A histidine sits in a loop at one end of this site, and from it the chain runs through a short strand to a tail near the C-terminus. The target is a leucine-rich repeat domain-containing protein from Enterobacteriaceae, possibly just one domain of it, and the binder is a 63-residue minibinder. All structures and outcomes here come from prediction, and none from the bench.

Target: MSLWDALRMNMMISYQELVRTFPNKETISSNFCERLEQWGNKSLNNGEERAIAVERIKEAYNSNMASLDLSYLDLSELPPIPSTVNTLNLENNCLTCLDFADNASLVNINLSFNKIKTITFPNEPKLENIYIDHNNLESLDLKNQHSLVNLEAQNNNLKKN

Starting binder: MKKEQVYRYLFRYELEGKERELRVKPNADDSDEAAENFAKEIEDDLRAGGATNIKITIEKEVQ

Initially, the binder's second strand pairs with the target's backbone at V149 and L151, while its helix lies along L142, K143, L158 and K159. Residues numbered up to 63 are the binder's, and higher numbers are the target's. Each step edits the reference, meaning the best design so far, and is compared with it.

## Step 1

The predicted effect of E21→Q + A48→D on affinity is detrimental. In the reference, E21 grazes the target's L148 and V149, and helix residue A48 rests against K143. Aspartate might seem a natural partner for that lysine, but the variant has no reliable pose, and neither edit can be blamed alone.

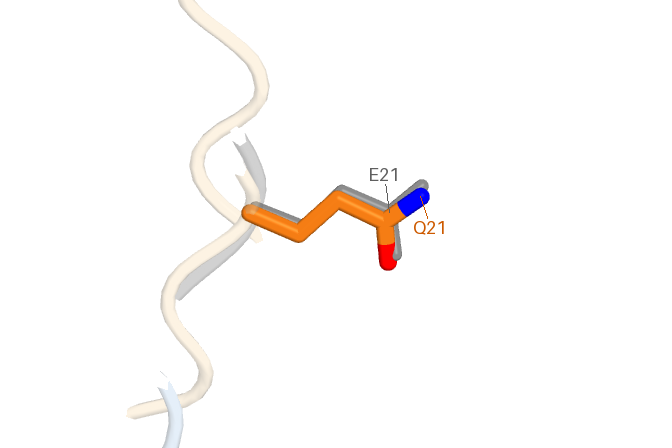
E21→Q, with the old side chain gray and the new orange; target residues, blue in the close-ups, are too distant to appear here. Dashes in these pictures mark polar contacts in a single prediction; the text counts only contacts that most of the models share.

## Step 2

Here R20→K + V24→A + N37→D is examined, and predicted binding is diminished. R20 hydrogen-bonds to the target's H146 backbone, V24 packs against L151, and N37 only brushes N161. Shortening the first two may cost reach and hydrophobic contact, though the variant's placement is too uncertain to tell.

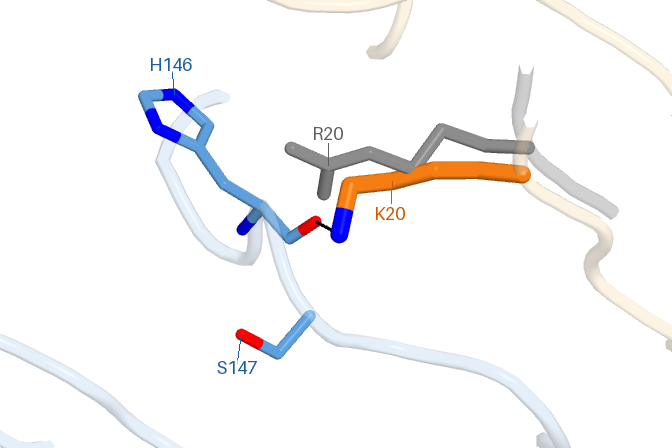
R20→K beside the target's H146 and S147.

## Step 3

As modelled, Q5→T is a loss for binding. Q5, on the first strand, has no lasting target contact, and the variant cannot be placed with confidence. The contacts do not explain this result.

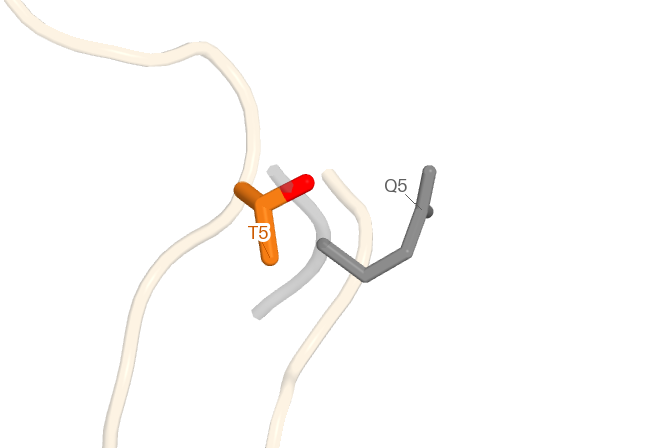
Q5→T, with no target residue near enough to draw.

## Step 4

Here R23→N lowers predicted binding. R23 pairs with the target's V149 and L151 through its backbone, which asparagine could also do, yet no dependable pose emerges. Asparagine favors strands less than arginine and may weaken the pairing indirectly.

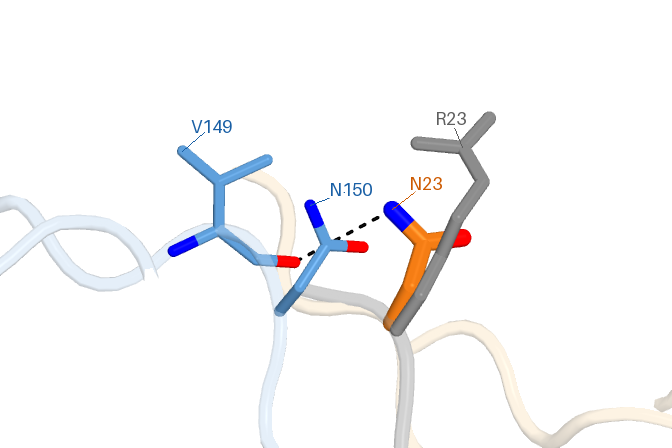
R23→N near the target's V149 and N150.

## Step 5

Modelled binding deteriorates sharply after Y13→W. Y13, on the first strand, sits at the fringe of the target's H146 and L148. The variant has no clear docking position, perhaps because the larger ring does not fit there.

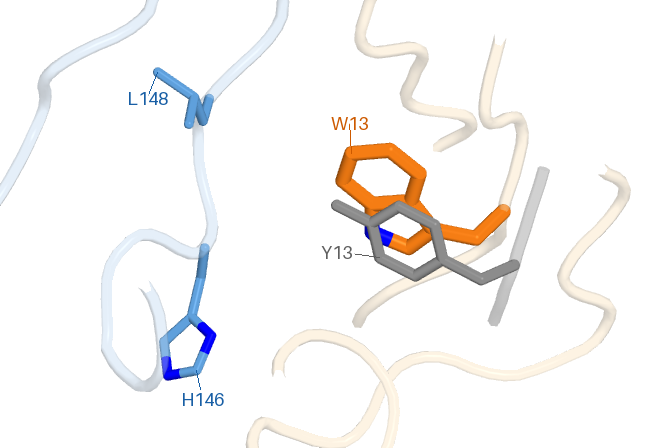
Y13→W with the target's H146 and L148.

## Step 6

Following N27→G + N37→Q + D45→A, predicted binding is reduced. Loop residue N27 lies against the target's Q154 and hydrogen-bonds to the N155 backbone, while N37 is peripheral. Helix residue D45 packs on L142 and bonds to its backbone, despite the like-charged D141 nearby. Glycine and alanine cannot form side-chain hydrogen bonds, a plausible cost, but the new pose is unresolved.

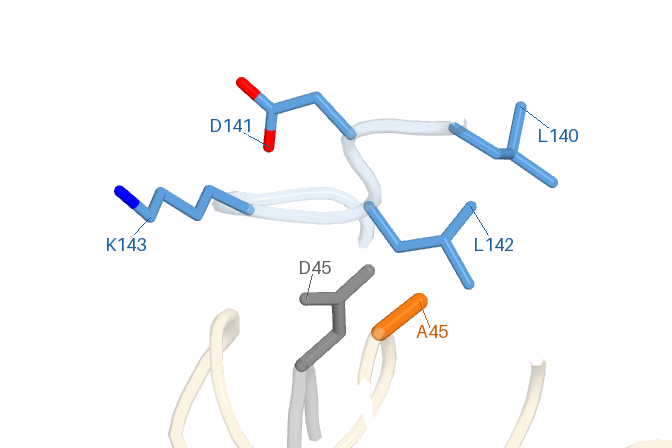
D45→A facing the target's L140, D141, L142 and K143.

## Step 7

The expected effect of R20→Y + D45→I on affinity is detrimental. Both original residues hydrogen-bond to target backbone, at H146 and L142 respectively, and the variant finds no convincing pose. Isoleucine removes the charge conflict with D141, but relief there is apparently not enough to offset the combined changes.

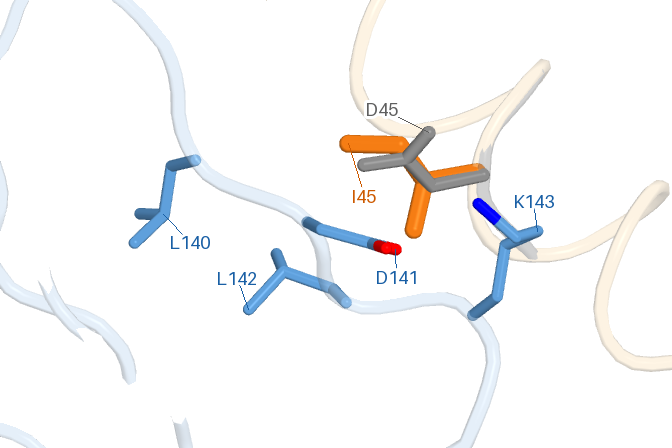
D45→I laid onto the earlier design's pose, by the target's L140 through K143.

## Step 8

Here L15→F + A28→F is examined, and predicted binding is greatly enhanced. F15 packs against the target's H146, as leucine did. Loop residue A28 had no consistent contact, whereas F28 reaches L158 and K159. K25 adds backbone hydrogen bonds to A153 and Q154, and D45 gains contact with K143, although L22 loses N150.

A ring suits both the leucine and the lysine's hydrocarbon stem, so F28 may anchor the tail and help extend the strand pairing. Neither edit is tested alone. Both enter the reference.

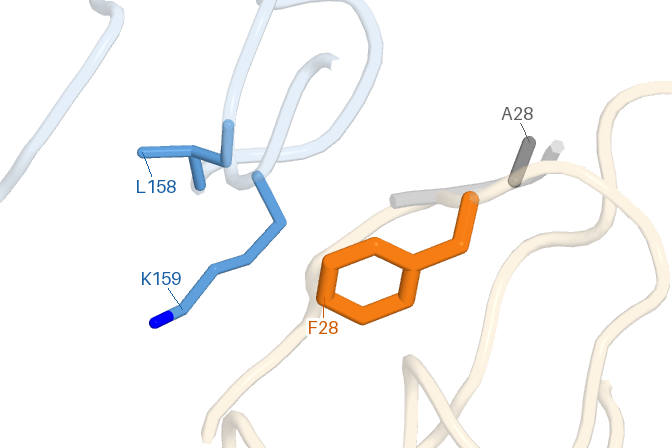
A28→F against the target's L158 and K159, with the old binder laid onto the new pose.

## Step 9

By prediction, L22→R + K25→W is a heavy loss for binding. L22 covers the target's L148 and V149, while K25 pairs with L151, A153 and Q154 and lies against E152. No trustworthy pose remains. Charge on a hydrophobic patch and a bulky ring beside a glutamate could each disturb the paired strand.

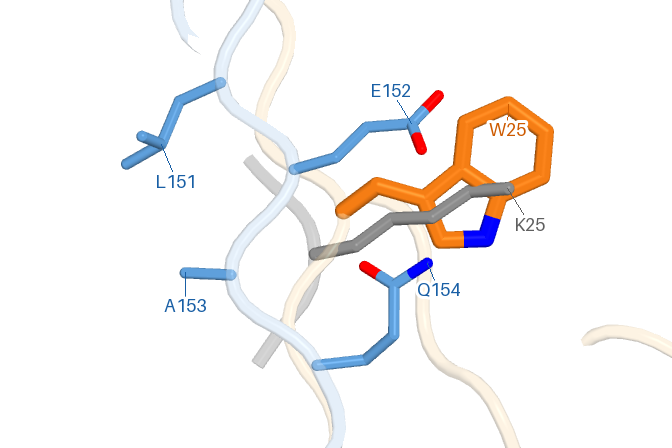
K25→W alongside the target's L151 through Q154.

## Step 10

Here P26→K lowers modelled binding steeply. P26, ending the second strand, lightly touches the target's A153, Q154 and L158. Lysine packs on A153 and L158, and L22 regains N150, but F28 and F38 both lose L158 and the K25 bond to Q154 disappears. The long side chain appears to displace better contacts.

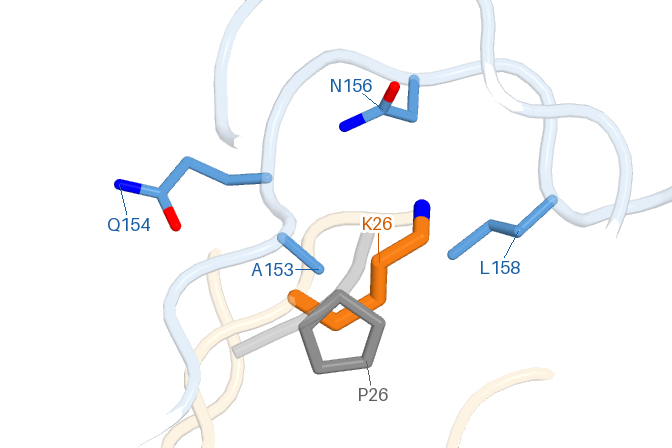
P26→K among the target's A153, Q154, N156 and L158.

## Step 11

Predicted binding deteriorates badly after G49→H. G49, at the end of the helix, hydrogen-bonds through its backbone to the target's H146. The variant cannot be reliably docked. Glycine probably allows a close approach or a backbone turn that histidine hinders.

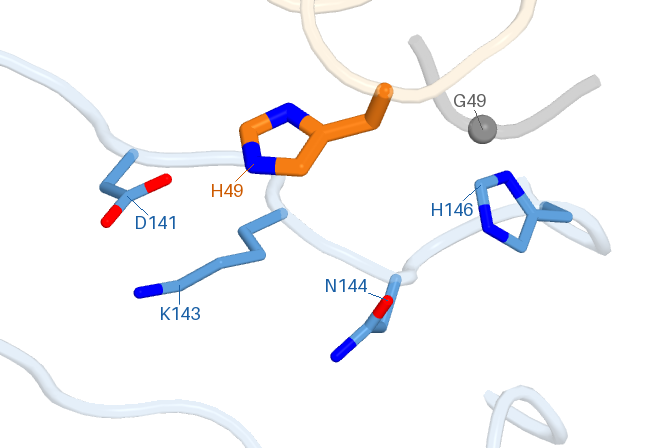
G49→H near the target's D141, K143, N144 and H146.

## Step 12

Following L22→V + F28→L + E41→D, expected binding is much reduced. V22 still packs on the target's L148 and V149. L28, however, leaves L158 and K159 and merely skims Q154 and N155. In the helix, the reference's E41 forms a salt bridge with K159, while the shorter D41 only grazes K160 and N161.

K25 loses its bonds to A153 and Q154, and a regained salt bridge from R8 to E152 does not compensate. Together, the shorter side chains seem to release the tail.

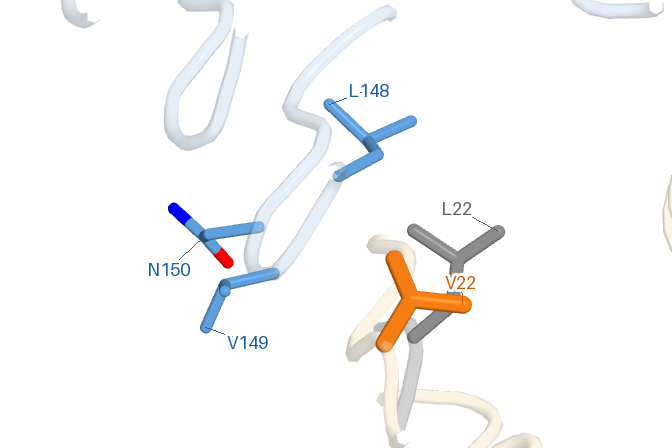
L22→V against the target's L148, V149 and N150.

## Step 13

The computed effect of Y13→L + E41→W on affinity is strongly detrimental. Y13 has only marginal contact with the target's H146 and L148, and tryptophan cannot keep the E41 salt bridge to K159. With no firm pose, either edit could be responsible.

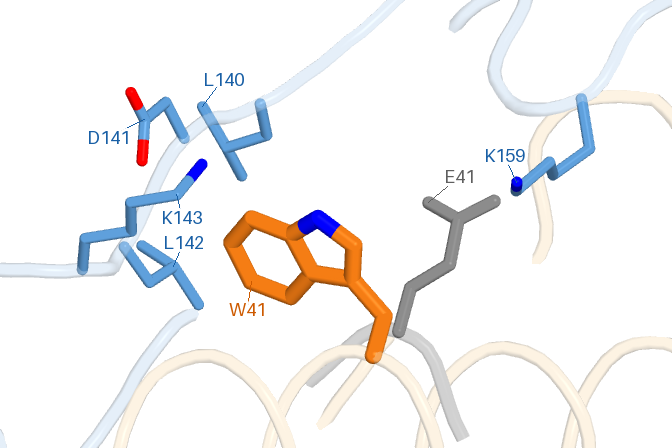
E41→W laid onto the earlier design's pose, near the target's L140 through K143 and K159.

## Step 14

Here L22→E + P26→A is examined, and modelled binding is greatly diminished. The variant's position is indeterminate. P26 makes only light contacts, so the likelier cause is glutamate facing the target's hydrophobic L148 and V149, though the edits are not separated.

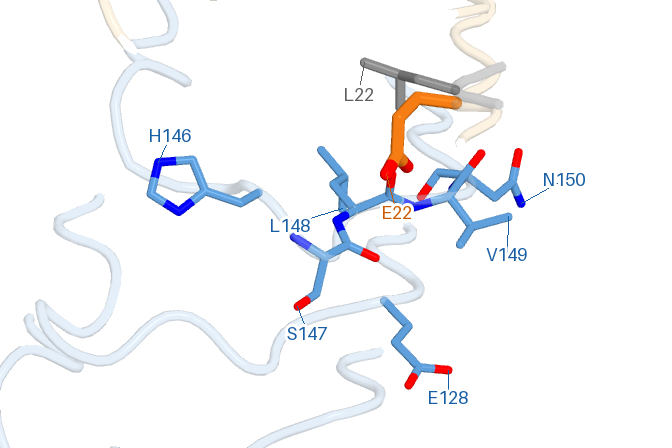
L22→E laid onto the earlier design's pose, near the target's E128 and H146 through N150.

## Step 15

As modelled, P26→S is a gain for binding. Serine stays in light contact with the target's A153 and Q154 and no longer touches L158, while L22 recovers N150. That recovery also occurs with lysine, so it cannot be the whole explanation. Serine may relax proline's backbone constraint without lysine's crowding. S26 joins the reference.

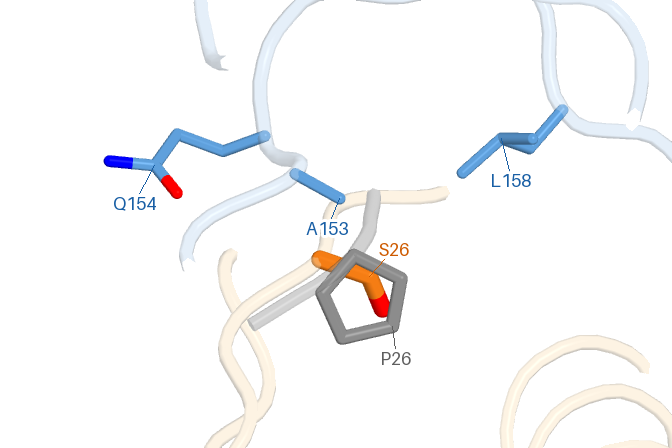
P26→S by the target's A153, Q154 and L158.

## Step 16

Here V6→I + D30→N + S31→D keeps predicted binding steady. Position 6 on the first strand and loop positions 30 and 31 have no persistent target contact before or after, which fits the result. The reference is unchanged.

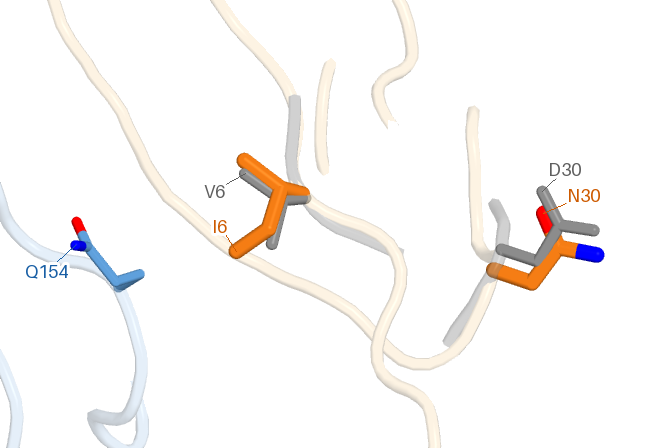
V6→I and D30→N, with the target's Q154.

## Step 17

Computed binding improves after Q5→T + V6→I + Y9→F. T5 and F9 stay clear of the target, like their predecessors. I6 now brushes Q154, and S26 gains a hydrogen bond to the A153 backbone.

These first-strand edits may help by settling the binder's own sheet. Q5→T alone was unfavorable in step 3, and V6→I was part of the neutral step 16, so context seems to matter. All three are carried forward.

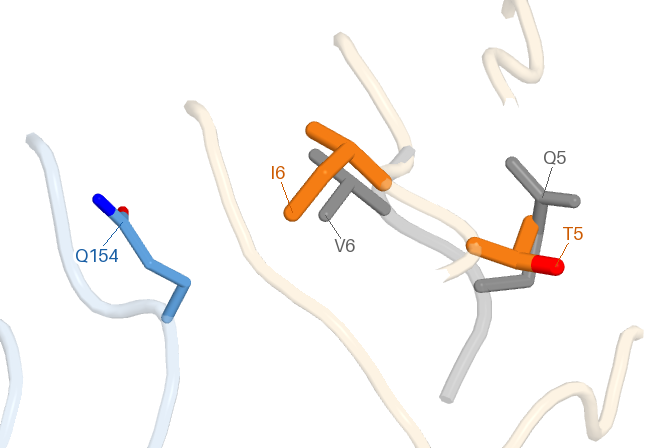
V6→I and Q5→T, with the target's Q154.

## Step 18

Following F15→V + R20→W + E21→Q, predicted binding is markedly reduced. V15 no longer reaches the target's H146. W20 loses arginine's hydrogen bond to the H146 backbone and only skirts that residue and S147. Q21 keeps the faint contact with L148 and V149. The weakened hold on the histidine is the probable cause.

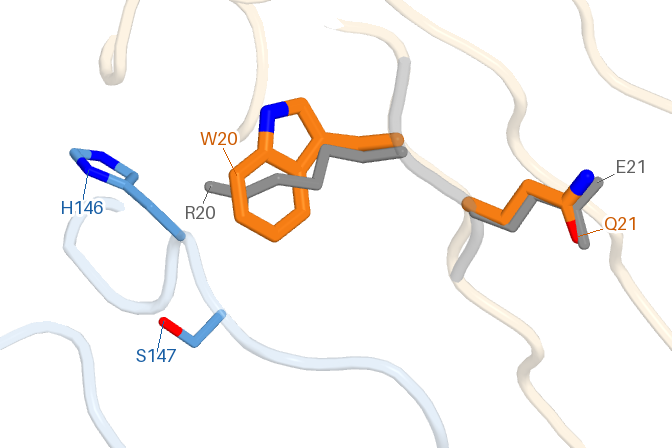
R20→W and E21→Q near the target's H146 and S147.

## Step 19

The predicted effect of I6→T + F28→W + D45→E on affinity is severely detrimental. T6 loses the light contact with the target's Q154, and W28 packs on K159 instead of L158. E45 still touches L142 and remains near the like-charged D141, but loses the L142 backbone bond and K143 contact. Even chemically similar replacements seem to miss the required geometry.

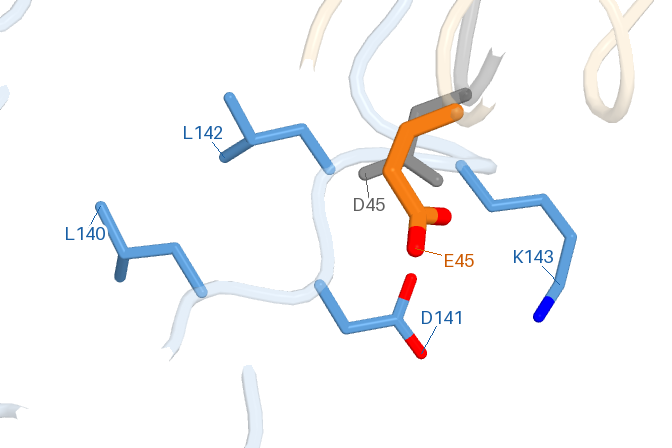
D45→E facing the target's L140 through K143.

## What the target favors

The best design overall comes from step 17 and carries Q5→T + V6→I + Y9→F + L15→F + P26→S + A28→F. It has a confidently modelled interface and is predicted to bind far better than the start.

Final binder: MKKETIYRFLFRYEFEGKERELRVKSNFDDSDEAAENFAKEIEDDLRAGGATNIKITIEKEVQ

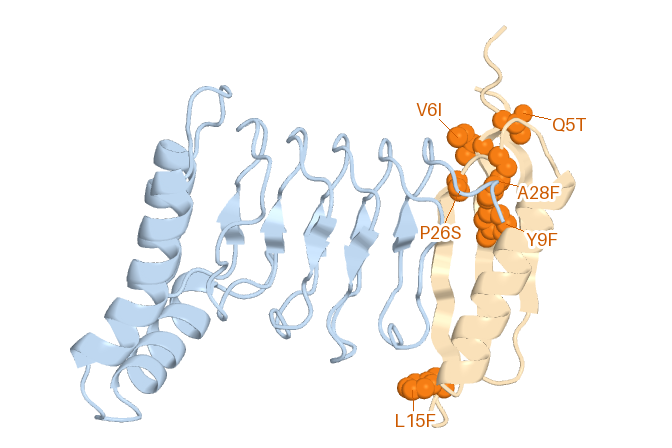
The final complex, target pale blue and binder pale orange, with side chains that differ from the start as orange spheres.

The predictions favor a binder strand that pairs with the target's V149 through Q154, using the backbones of R23 and K25. Hydrophobic L22 covers L148 through N150, V24 meets L151, and small, polar S26 bonds to A153. N27 adds a hydrogen bond to N155.

Around the target's H146, they favor a large hydrophobic residue at binder position 15, arginine at 20 and glycine at 49. At the tail, F28 and F38 cover L158, with A34 against K159. Along the helix, I42 and A48 pack on L142 and K143, and D45 bonds to the L142 backbone despite the neighboring D141.

The predictions argue against asparagine at 23, tryptophan at 13, lysine at 26 and histidine at 49, each tested alone. Charge at 22, leucine or tryptophan at 28, and replacing R20, E41 or D45 also look unfavorable, though that evidence comes only from combined edits.